# Side-chain substitutions in a nanobody against gluconolactonase

The target was a bacterial gluconolactonase.

Target sequence: MVNGRDFAKLEFGVPDGLRVDAKGHVWCSGGEAVHVFHPDGTLLGRIRVPEEVANLCFGGPRGNRLFIAATTSVYAIYVNAKAPS

Starting nanobody, numbered sequentially along the chain: DVQLVESGGGLVQPGGSLRLSCAASGRTFSTYTFGWFRQAPGKEREFVVAISSSGVTNDAVSLEGRFTISRDNAKNTVYLQINSLRPEDTAVYYCASIETPLTFEGGAADLYPYWGQGTLVTVSS

Predicted starting complex, target first:
């Protein structure tokens, strides 16, 4: 990988799943959170989840419902982001 | 849909205090997280503070706790108390919201689908 480089480092947790939305933001599981990164790797924020997050995906009829798979539960929220077309 | 209308901006002196209001209408207020953002002239919009549907707050560390958010579910209104105002606090302040039972850290503005028009706060230099 000639042009490879670290994109971002999680402050905590281990990345297990990620999705990229239509604007290029990276939504990544890590510990008890989903970390949201700008395309340049800057941390924009986190969604706190009360248990370890295993994976996530965008779904719903308009693609803007984020499903978060955690240890015992699946959480769902509508966000201002969606999967690429 | 949720509509948000900010009010309470104006001209204030340094060291003063100001309380901004964000009136929310539409679907159930109590299930929404609200955030305050601001945008100073020539700068990018920045996160100020947020309050979850359960009342958990988080604020931008750089603002040193001078900004306090509260909510009144009976009046469908969110407040921002700004204390010890400084000239660098001059900005348009925006209220934003998202329906979620989860809490957030930081201010990813793209998390928030609903935004108000903003209210201008000017701190005289």
């Amino acid at each position: 990988m000639v042009n490879g480089r670290d994109f971002a480092k999680l402050e905590f947790g281990v990345p297990d799943g990620l999705r990229v939305d239509a604007k290029g933001h990276v939504w990544c599981s890590g510990g008890e959170a989903v970390h949201v990164f700008h395309p340049d790797g800057t941390l924009l924020g986190r969604i706190r989840v009360p248990e370890e997050v295993a994976n996530l995906c965008f779904g719903g009829p308009r693609g803007n419902r984020l499903f978060i798979a955690a240890t015992t539960s699946v959480y769902a929220i509508y966000v201002n982001a969606k999967a690429p077309s | 849909d949720v509509q948000l209308v900010e009010s309470g901006g104006g001209l204030v002196q340094p060291g003063g205090s100001l309380r901004l209001s964000c009136a929310a209408s539409g679907r159930t207020f109590s299930t929404y997280t609200f955030g305050w953002f601001r945008q100073a002239p020539g700068k990018e919009r920045e996160f100020v503070v947020a309050i979850s549907s359960s009342g958990v707050t988080n604020d931008a560390v750089s603002l040193e706790g001078r900004f306090t958010i509260s909510r009144d579910n009976a009046k469908n209104t969110v407040y921002l108390q700004i204390n010890s105002l400084r000239p660098e606090d001059t900005a348009v302040y925006y209220c934003a919201s998202i329906e979620t039972p989860l809490t957030f850290e930081g201010g990813a503005a793209d998390l928030y689908p609903y935004w108000g028009q903003g209210t201008l706060v000017t701190v005289s230099s």

All structures and outcomes were computed rather than measured, and real binding may differ.

## 1. Position 104

The p.Phe104His candidate was predicted to bind far worse than the starting design, which remained the template for further substitutions. Phe104, in the binder's CDR3 loop, had rested against target Ile47, but histidine yielded no reliable binding pose. Its more polar ring probably suited this hydrocarbon surface poorly.

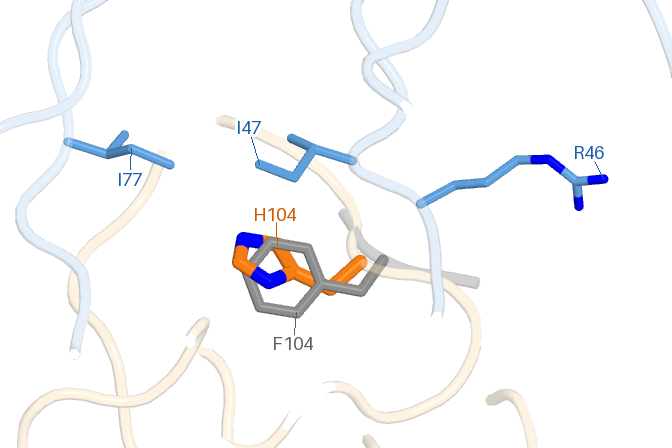
The p.Phe104His substitution, with the old side chain gray, the new one orange, and target Arg46, Ile47 and Ile77 blue. Throughout, dashed lines are the polar contacts of just the one model drawn; the text goes by what most predictions agree on, which may be fewer bonds.

## 2. Position 112

The substitution p.Tyr112Ser appeared highly detrimental to predicted binding and was discarded. Binder Tyr112 had only grazed target Asn80, yet the serine variant could not be placed with confidence. So slight a contact did not explain the loss; the aromatic ring may have supported the loop's shape.

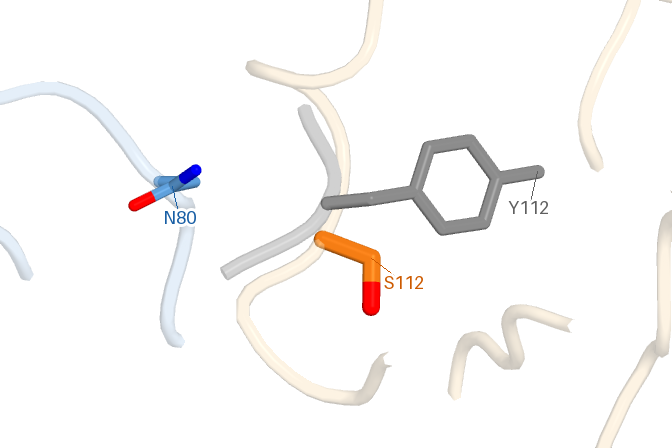
The p.Tyr112Ser substitution beside target Asn80.

## 3. Positions 100, 102 and 105

The complex bearing p.Thr100Asp, p.Leu102Phe and p.Glu105Gln was expected to be far looser, and the template stood. Binder Thr100 had brushed target Ile77, Leu102 had nestled against target Ile47, Val49 and Tyr75, and Glu105 had formed salt bridges with target Arg46 and Arg48. No dependable pose emerged. Lost charge pairing or crowding by the new ring could have contributed, but the effects were inseparable.

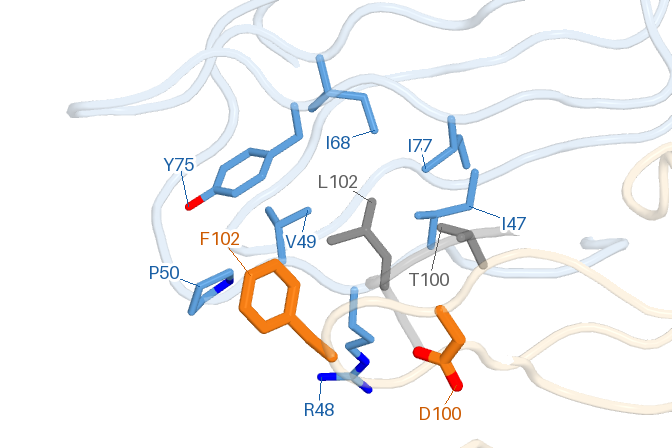
The p.Leu102Phe and p.Thr100Asp substitutions with target Ile47, Val49, Tyr75 and Ile77.

## 4. Position 104

The substitution p.Phe104Trp amounted to a large downgrade in predicted binding and was dropped. Phenylalanine had packed against target Ile47, whereas tryptophan left the binder's position uncertain. Its larger ring system may not have fitted, suggesting that size mattered here as well as polarity.

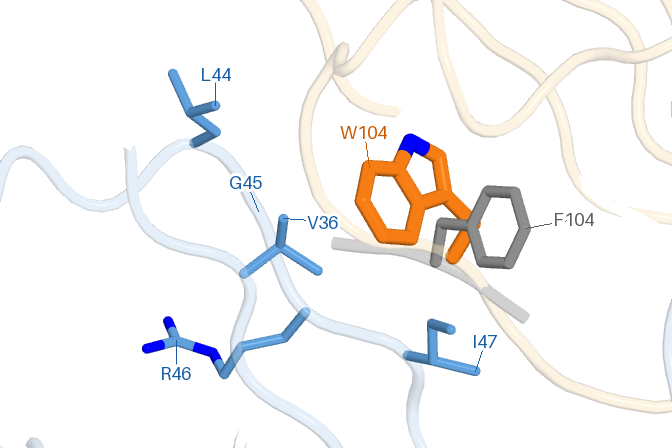
The p.Phe104Trp substitution with target Val36, Leu44 and Ile47.

## 5. Positions 103, 107 and 111

With p.Thr103Ile, p.Gly107Arg and p.Leu111Met, the modelled interaction kept roughly the strength of the template, which was retained. Binder Ile103 preserved the backbone hydrogen bond to target Arg48 and added packing against it. Where glycine had skimmed target Leu44, Arg107 bonded to that residue's backbone and touched target Leu43, but brought positive charge near target Arg46.

Binder Met111 exchanged leucine's partners, target Trp27 and Ile47, for Val36 and Leu44. Nearby, binder Asp110 lost its hydrogen bond to target His25. Gains and losses may have cancelled.

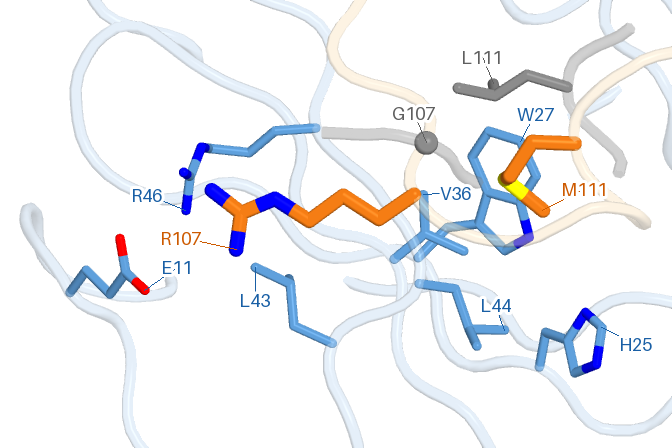
The p.Leu111Met and p.Gly107Arg substitutions with target Trp27, Val36, Leu43, Leu44 and Arg46.

## 6. Positions 103, 104 and 113

For p.Thr103Val, p.Phe104Leu and p.Pro113Thr together, the computed verdict was beneficial, and this candidate became the template. Binder Val103 kept the backbone bond to target Arg48 and also packed against it, while Leu104 preserved the contact with target Ile47. Binder Thr113 leaned on target Val79, where proline had only grazed target Asn80.

Binder Asp110 also gained a backbone bond to target Ala81 and lost its bond to target His25. Compact aliphatic side chains plausibly suited the target's strand, but no single substitution could be credited.

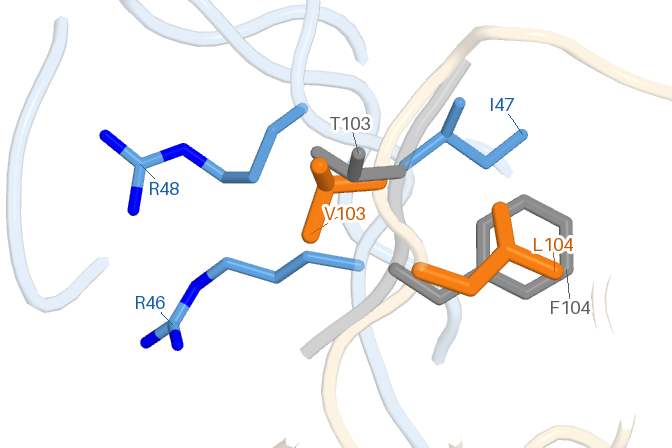
The p.Thr103Val and p.Phe104Leu substitutions alongside target Arg46, Ile47 and Arg48.

## 7. Positions 102, 104 and 112

The combination of p.Leu102Trp, p.Leu104Gln and p.Tyr112Ala appeared severely detrimental to predicted binding and was rejected. Both binder leucines had covered target Ile47, with Leu102 also reaching target Tyr75, and no credible pose remained. Added bulk, added polarity and removal of the binder's tyrosine ring were all possible causes.

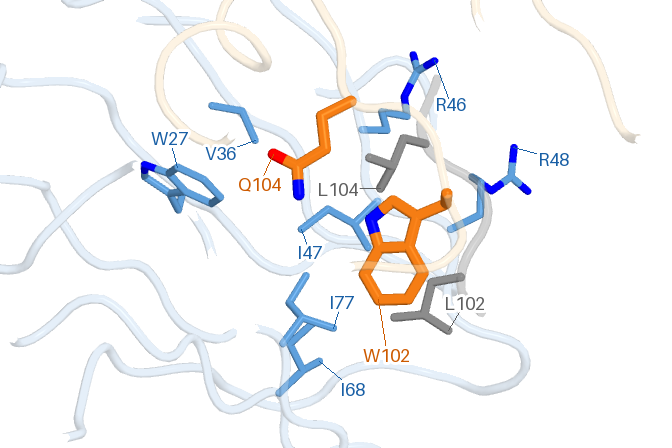
The p.Leu102Trp and p.Leu104Gln substitutions, laid onto the template's pose, with target Trp27, Ile47 and Ile77.

## 8. Position 107

The complex bearing p.Gly107Ile was predicted to be much looser, so glycine stayed. In the template, Gly107 made a backbone hydrogen bond with target Leu44; isoleucine merely brushed target Leu44 and Gly45. Binder Ala108 lost its packing against target Val36, as did binder Asp110 against target Ala81. Since arginine had been tolerated in candidate 5, albeit with other changes, branching next to the backbone was a likelier problem than size alone.

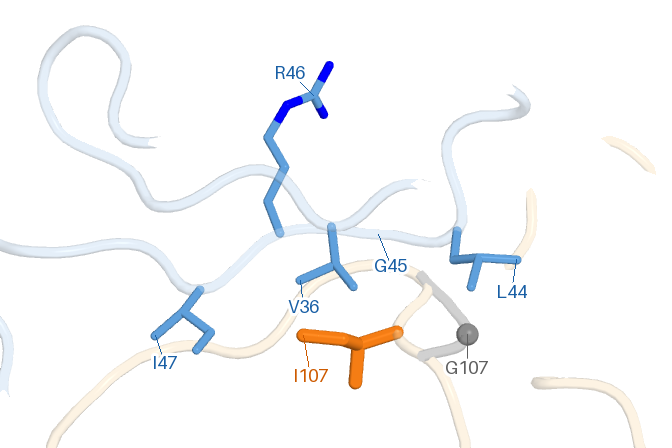
The p.Gly107Ile substitution with target Val36, Leu44 and Gly45.

## 9. Position 105

The substitution p.Glu105Asp was a major downgrade in modelled binding and was not kept. Binder Glu105 had bonded to the backbone of target Arg46, formed salt bridges with Arg46 and Arg48, and lain against the latter. Aspartate held no consistent contact with the target. Its charge was the same but its side chain was one methylene shorter, suggesting that reach mattered.

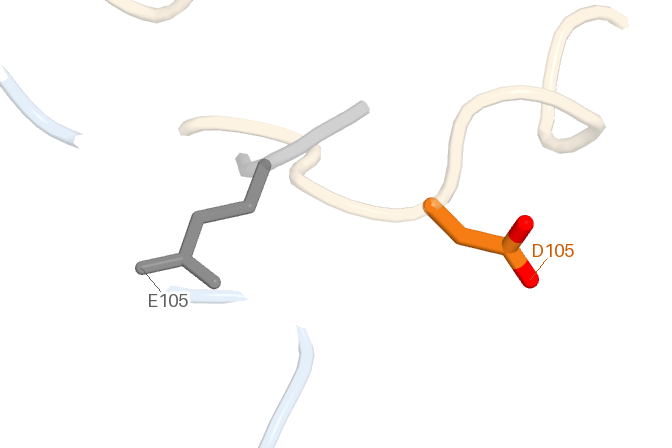
The p.Glu105Asp substitution, with the old binder laid onto the new pose and no target residue close enough to draw.

## 10. Position 112

With p.Tyr112Asn, the predicted interaction lost much of its strength, and the template was unchanged. Tyrosine's light touch on target Asn80 gave way to an unresolved pose. As with serine, the contacts offered little explanation, again pointing to a possible structural role for the ring.

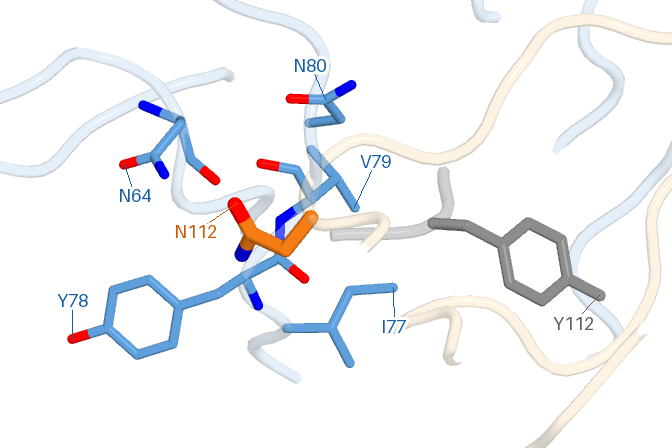
The p.Tyr112Asn substitution, laid onto the template's pose, with target Tyr78, Val79 and Asn80.

## 11. Position 110

The p.Asp110Ala candidate was computed to bind better and became the template. Binder Asp110 had formed a salt bridge with target Lys23, but had also sat near the like charge of target Asp21. Alanine gave up that bridge and the backbone bond to target Ala81, kept the one to target Asn80, and packed against target Trp27. Relief from repulsion, together with the nonpolar contact, apparently outweighed the losses.

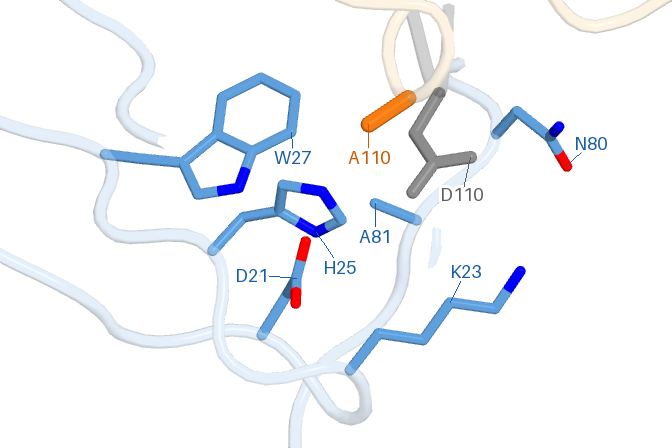
The p.Asp110Ala substitution with target Asp21, Lys23, Trp27 and Asn80.

## 12. Position 113

The reversion p.Thr113Pro appeared beneficial to predicted binding and was carried into the template. Both residues rested against target Val79, so the contacts did not explain the gain; proline may have stiffened the loop in a suitable shape. The result also suggested that threonine had not driven the improvement in candidate 6, although the surrounding sequence had since changed.

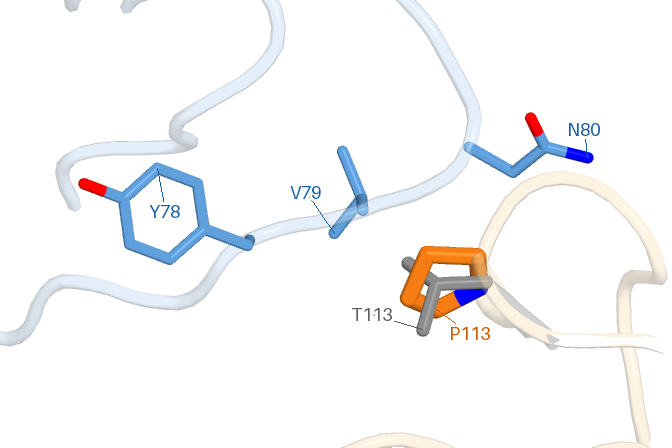
The p.Thr113Pro substitution with target Tyr78, Val79 and Asn80.

## 13. Position 111

The complex bearing p.Leu111Ile was expected to be about as tight as the template's, and leucine was retained. Isoleucine preserved the packing against target Trp27 and Ile47, reached target Val36, and added a backbone bond to target Asn80. This hydrophobic patch seemed to accept either isomer, with no evident reward for the extra contacts.

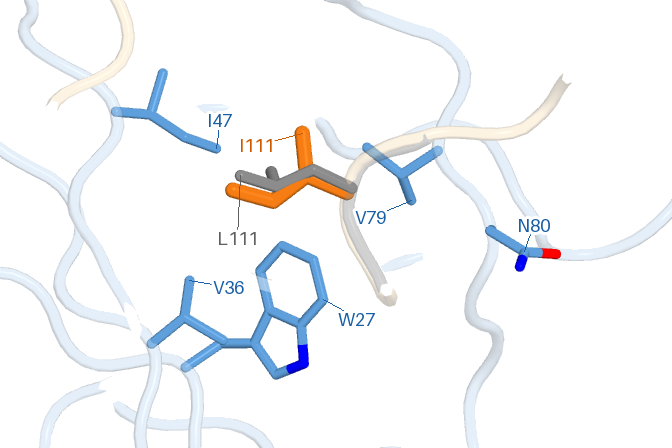
The p.Leu111Ile substitution with target Trp27, Val36, Ile47 and Asn80.

## 14. Positions 104, 111 and 113

Together, p.Leu104Met, p.Leu111Glu and p.Pro113Arg represented a steep downgrade in predicted binding and were discarded. Binder Leu104 had contacted target Ile47, Leu111 target Trp27 and Ile47, and Pro113 target Val79. The candidate had no trustworthy pose. Placing charges against these nonpolar surfaces was probably costly, although no substitution was tested alone.

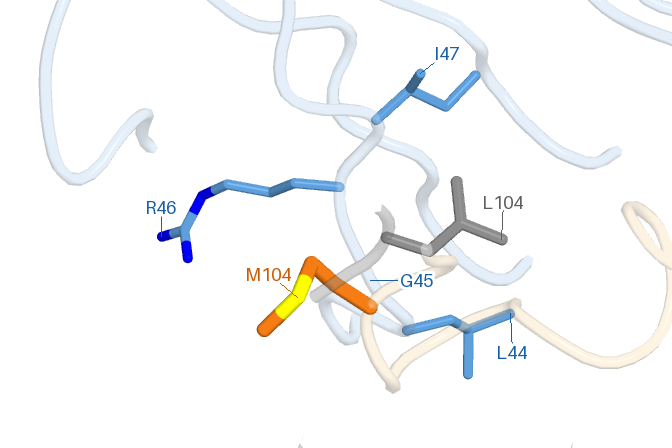
The p.Leu104Met substitution, laid onto the template's pose, with target Leu44, Gly45, Arg46 and Ile47.

## 15. Position 110

With p.Ala110Ile, the modelled interaction lost strength, so alanine stayed. Isoleucine retained alanine's contacts with target His25, Trp27 and Asn80, and added packing against target Asn80 and Ala81 and a backbone bond to the latter. Binder Ala108 gained a backbone bond to target Leu44, while Glu44 in the binder's framework lost its hydrogen bond to target His38. The contacts gave no clear cause, though the larger side chain may have shifted the binder's seating.

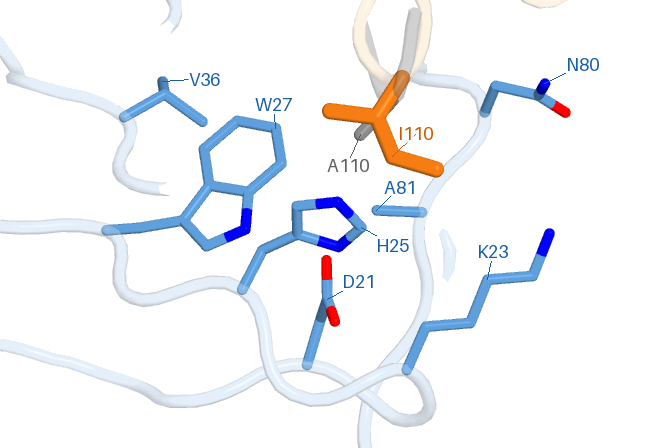
The p.Ala110Ile substitution with target His25, Trp27, Asn80 and Ala81.

## 16. Position 109

For p.Ala109Leu, the computed effect was inconsequential, and the template stood. Both alanine and leucine only skimmed target Asn80, so the added hydrocarbon apparently found little to cover. The bond from binder Glu44 to target His38 disappeared here too, making its loss alone an unlikely explanation for candidate 15.

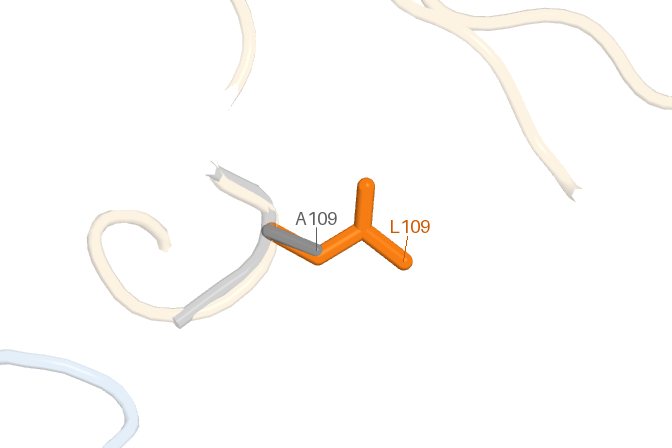
The p.Ala109Leu substitution, with no target residue near enough to draw.

## 17. Position 28

The substitution p.Thr28Asp appeared inconsequential for predicted binding and was not adopted. Neither residue at this position in the binder's CDR1 made lasting contact with the target, which presumably left the new charge without a partner or a conflict.

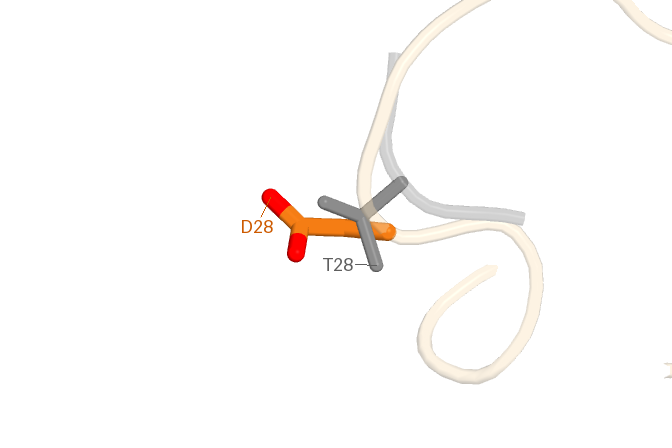
The p.Thr28Asp substitution, with no target residue within drawing range.

## 18. Position 32

The complex bearing p.Tyr32Phe was predicted to be about as tight as before, and the template was kept. Binder Tyr32, also in CDR1, did not steadily engage the target, and neither did phenylalanine. Removing the hydroxyl therefore seemed to cost the interface little.

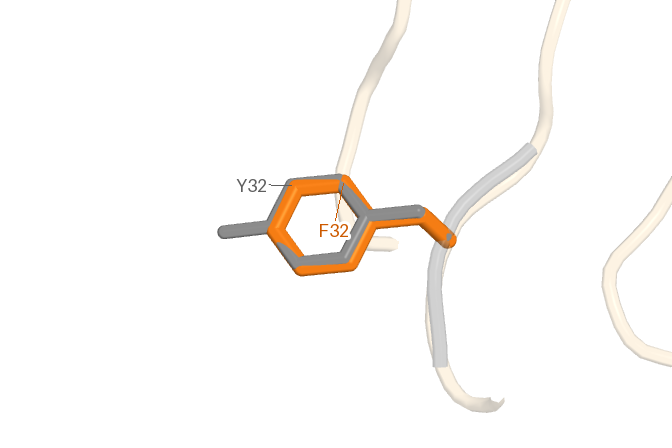
The p.Tyr32Phe substitution, with no target residue close enough to show.

## 19. Positions 102, 111 and 112

The set p.Leu102Phe, p.Leu111Phe and p.Tyr112Arg amounted to a large downgrade in expected binding and was rejected. The binder's leucines had packed against target Ile47, Tyr75 and Trp27, and its Tyr112 had made a backbone hydrogen bond with target Asn80. No convincing pose was found. The new rings may have crowded the interface, though earlier candidates suggested that losing the tyrosine could have sufficed.

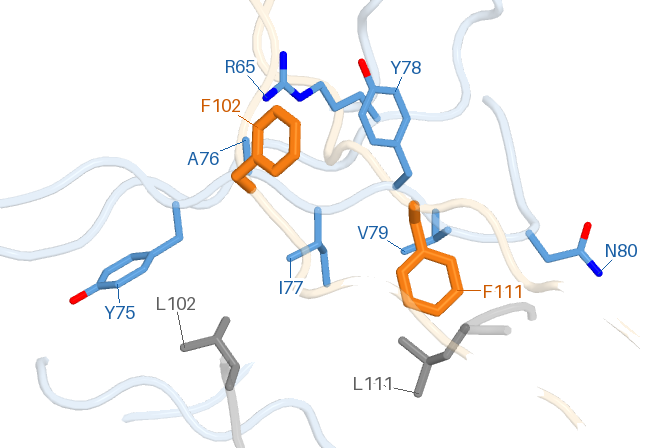
The p.Leu111Phe and p.Leu102Phe substitutions, laid onto the template's pose, with target Tyr75, Ile77, Val79 and Asn80.

## The final design and what the predictions favored

Candidate 12 was the best overall, with a confidently modelled interface and far better predicted binding than the start. Its net substitutions were p.Thr103Val, p.Phe104Leu and p.Asp110Ala.

Final sequence: DVQLVESGGGLVQPGGSLRLSCAASGRTFSTYTFGWFRQAPGKEREFVVAISSSGVTNDAVSLEGRFTISRDNAKNTVYLQINSLRPEDTAVYYCASIETPLVLEGGAAALYPYWGQGTLVTVSS

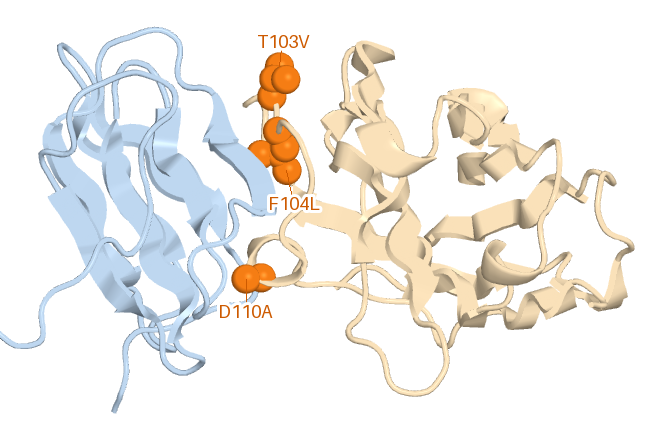
The whole final complex, with the target pale blue, the binder pale orange, and side chains that differ from the start as orange spheres.

The predictions favored a CDR3 that paired with the target's backbone: binder Val103, Glu105 and Gly107 bonded to target Arg48, Arg46 and Leu44, respectively, and binder Ala110 to target Asn80. Aliphatic side chains supplied much of the packing. Binder Leu102, Leu104 and Leu111 gathered around target Ile47, with isoleucine also acceptable at 111, while binder Ala108 covered target Val36 and Leu44.

Elsewhere in the binder, the predictions preferred glutamate at 105 to reach the target's arginines, a small uncharged residue at 110, tyrosine at 112 and proline at 113. They disfavored histidine or tryptophan at 104, a shorter acid at 105, isoleucine at 107, aspartate or isoleucine at 110, and small polar residues at 112. Aromatic rings at 102 or 111 and charges at 111 or 113 also looked best avoided, although that evidence came only from combined substitutions.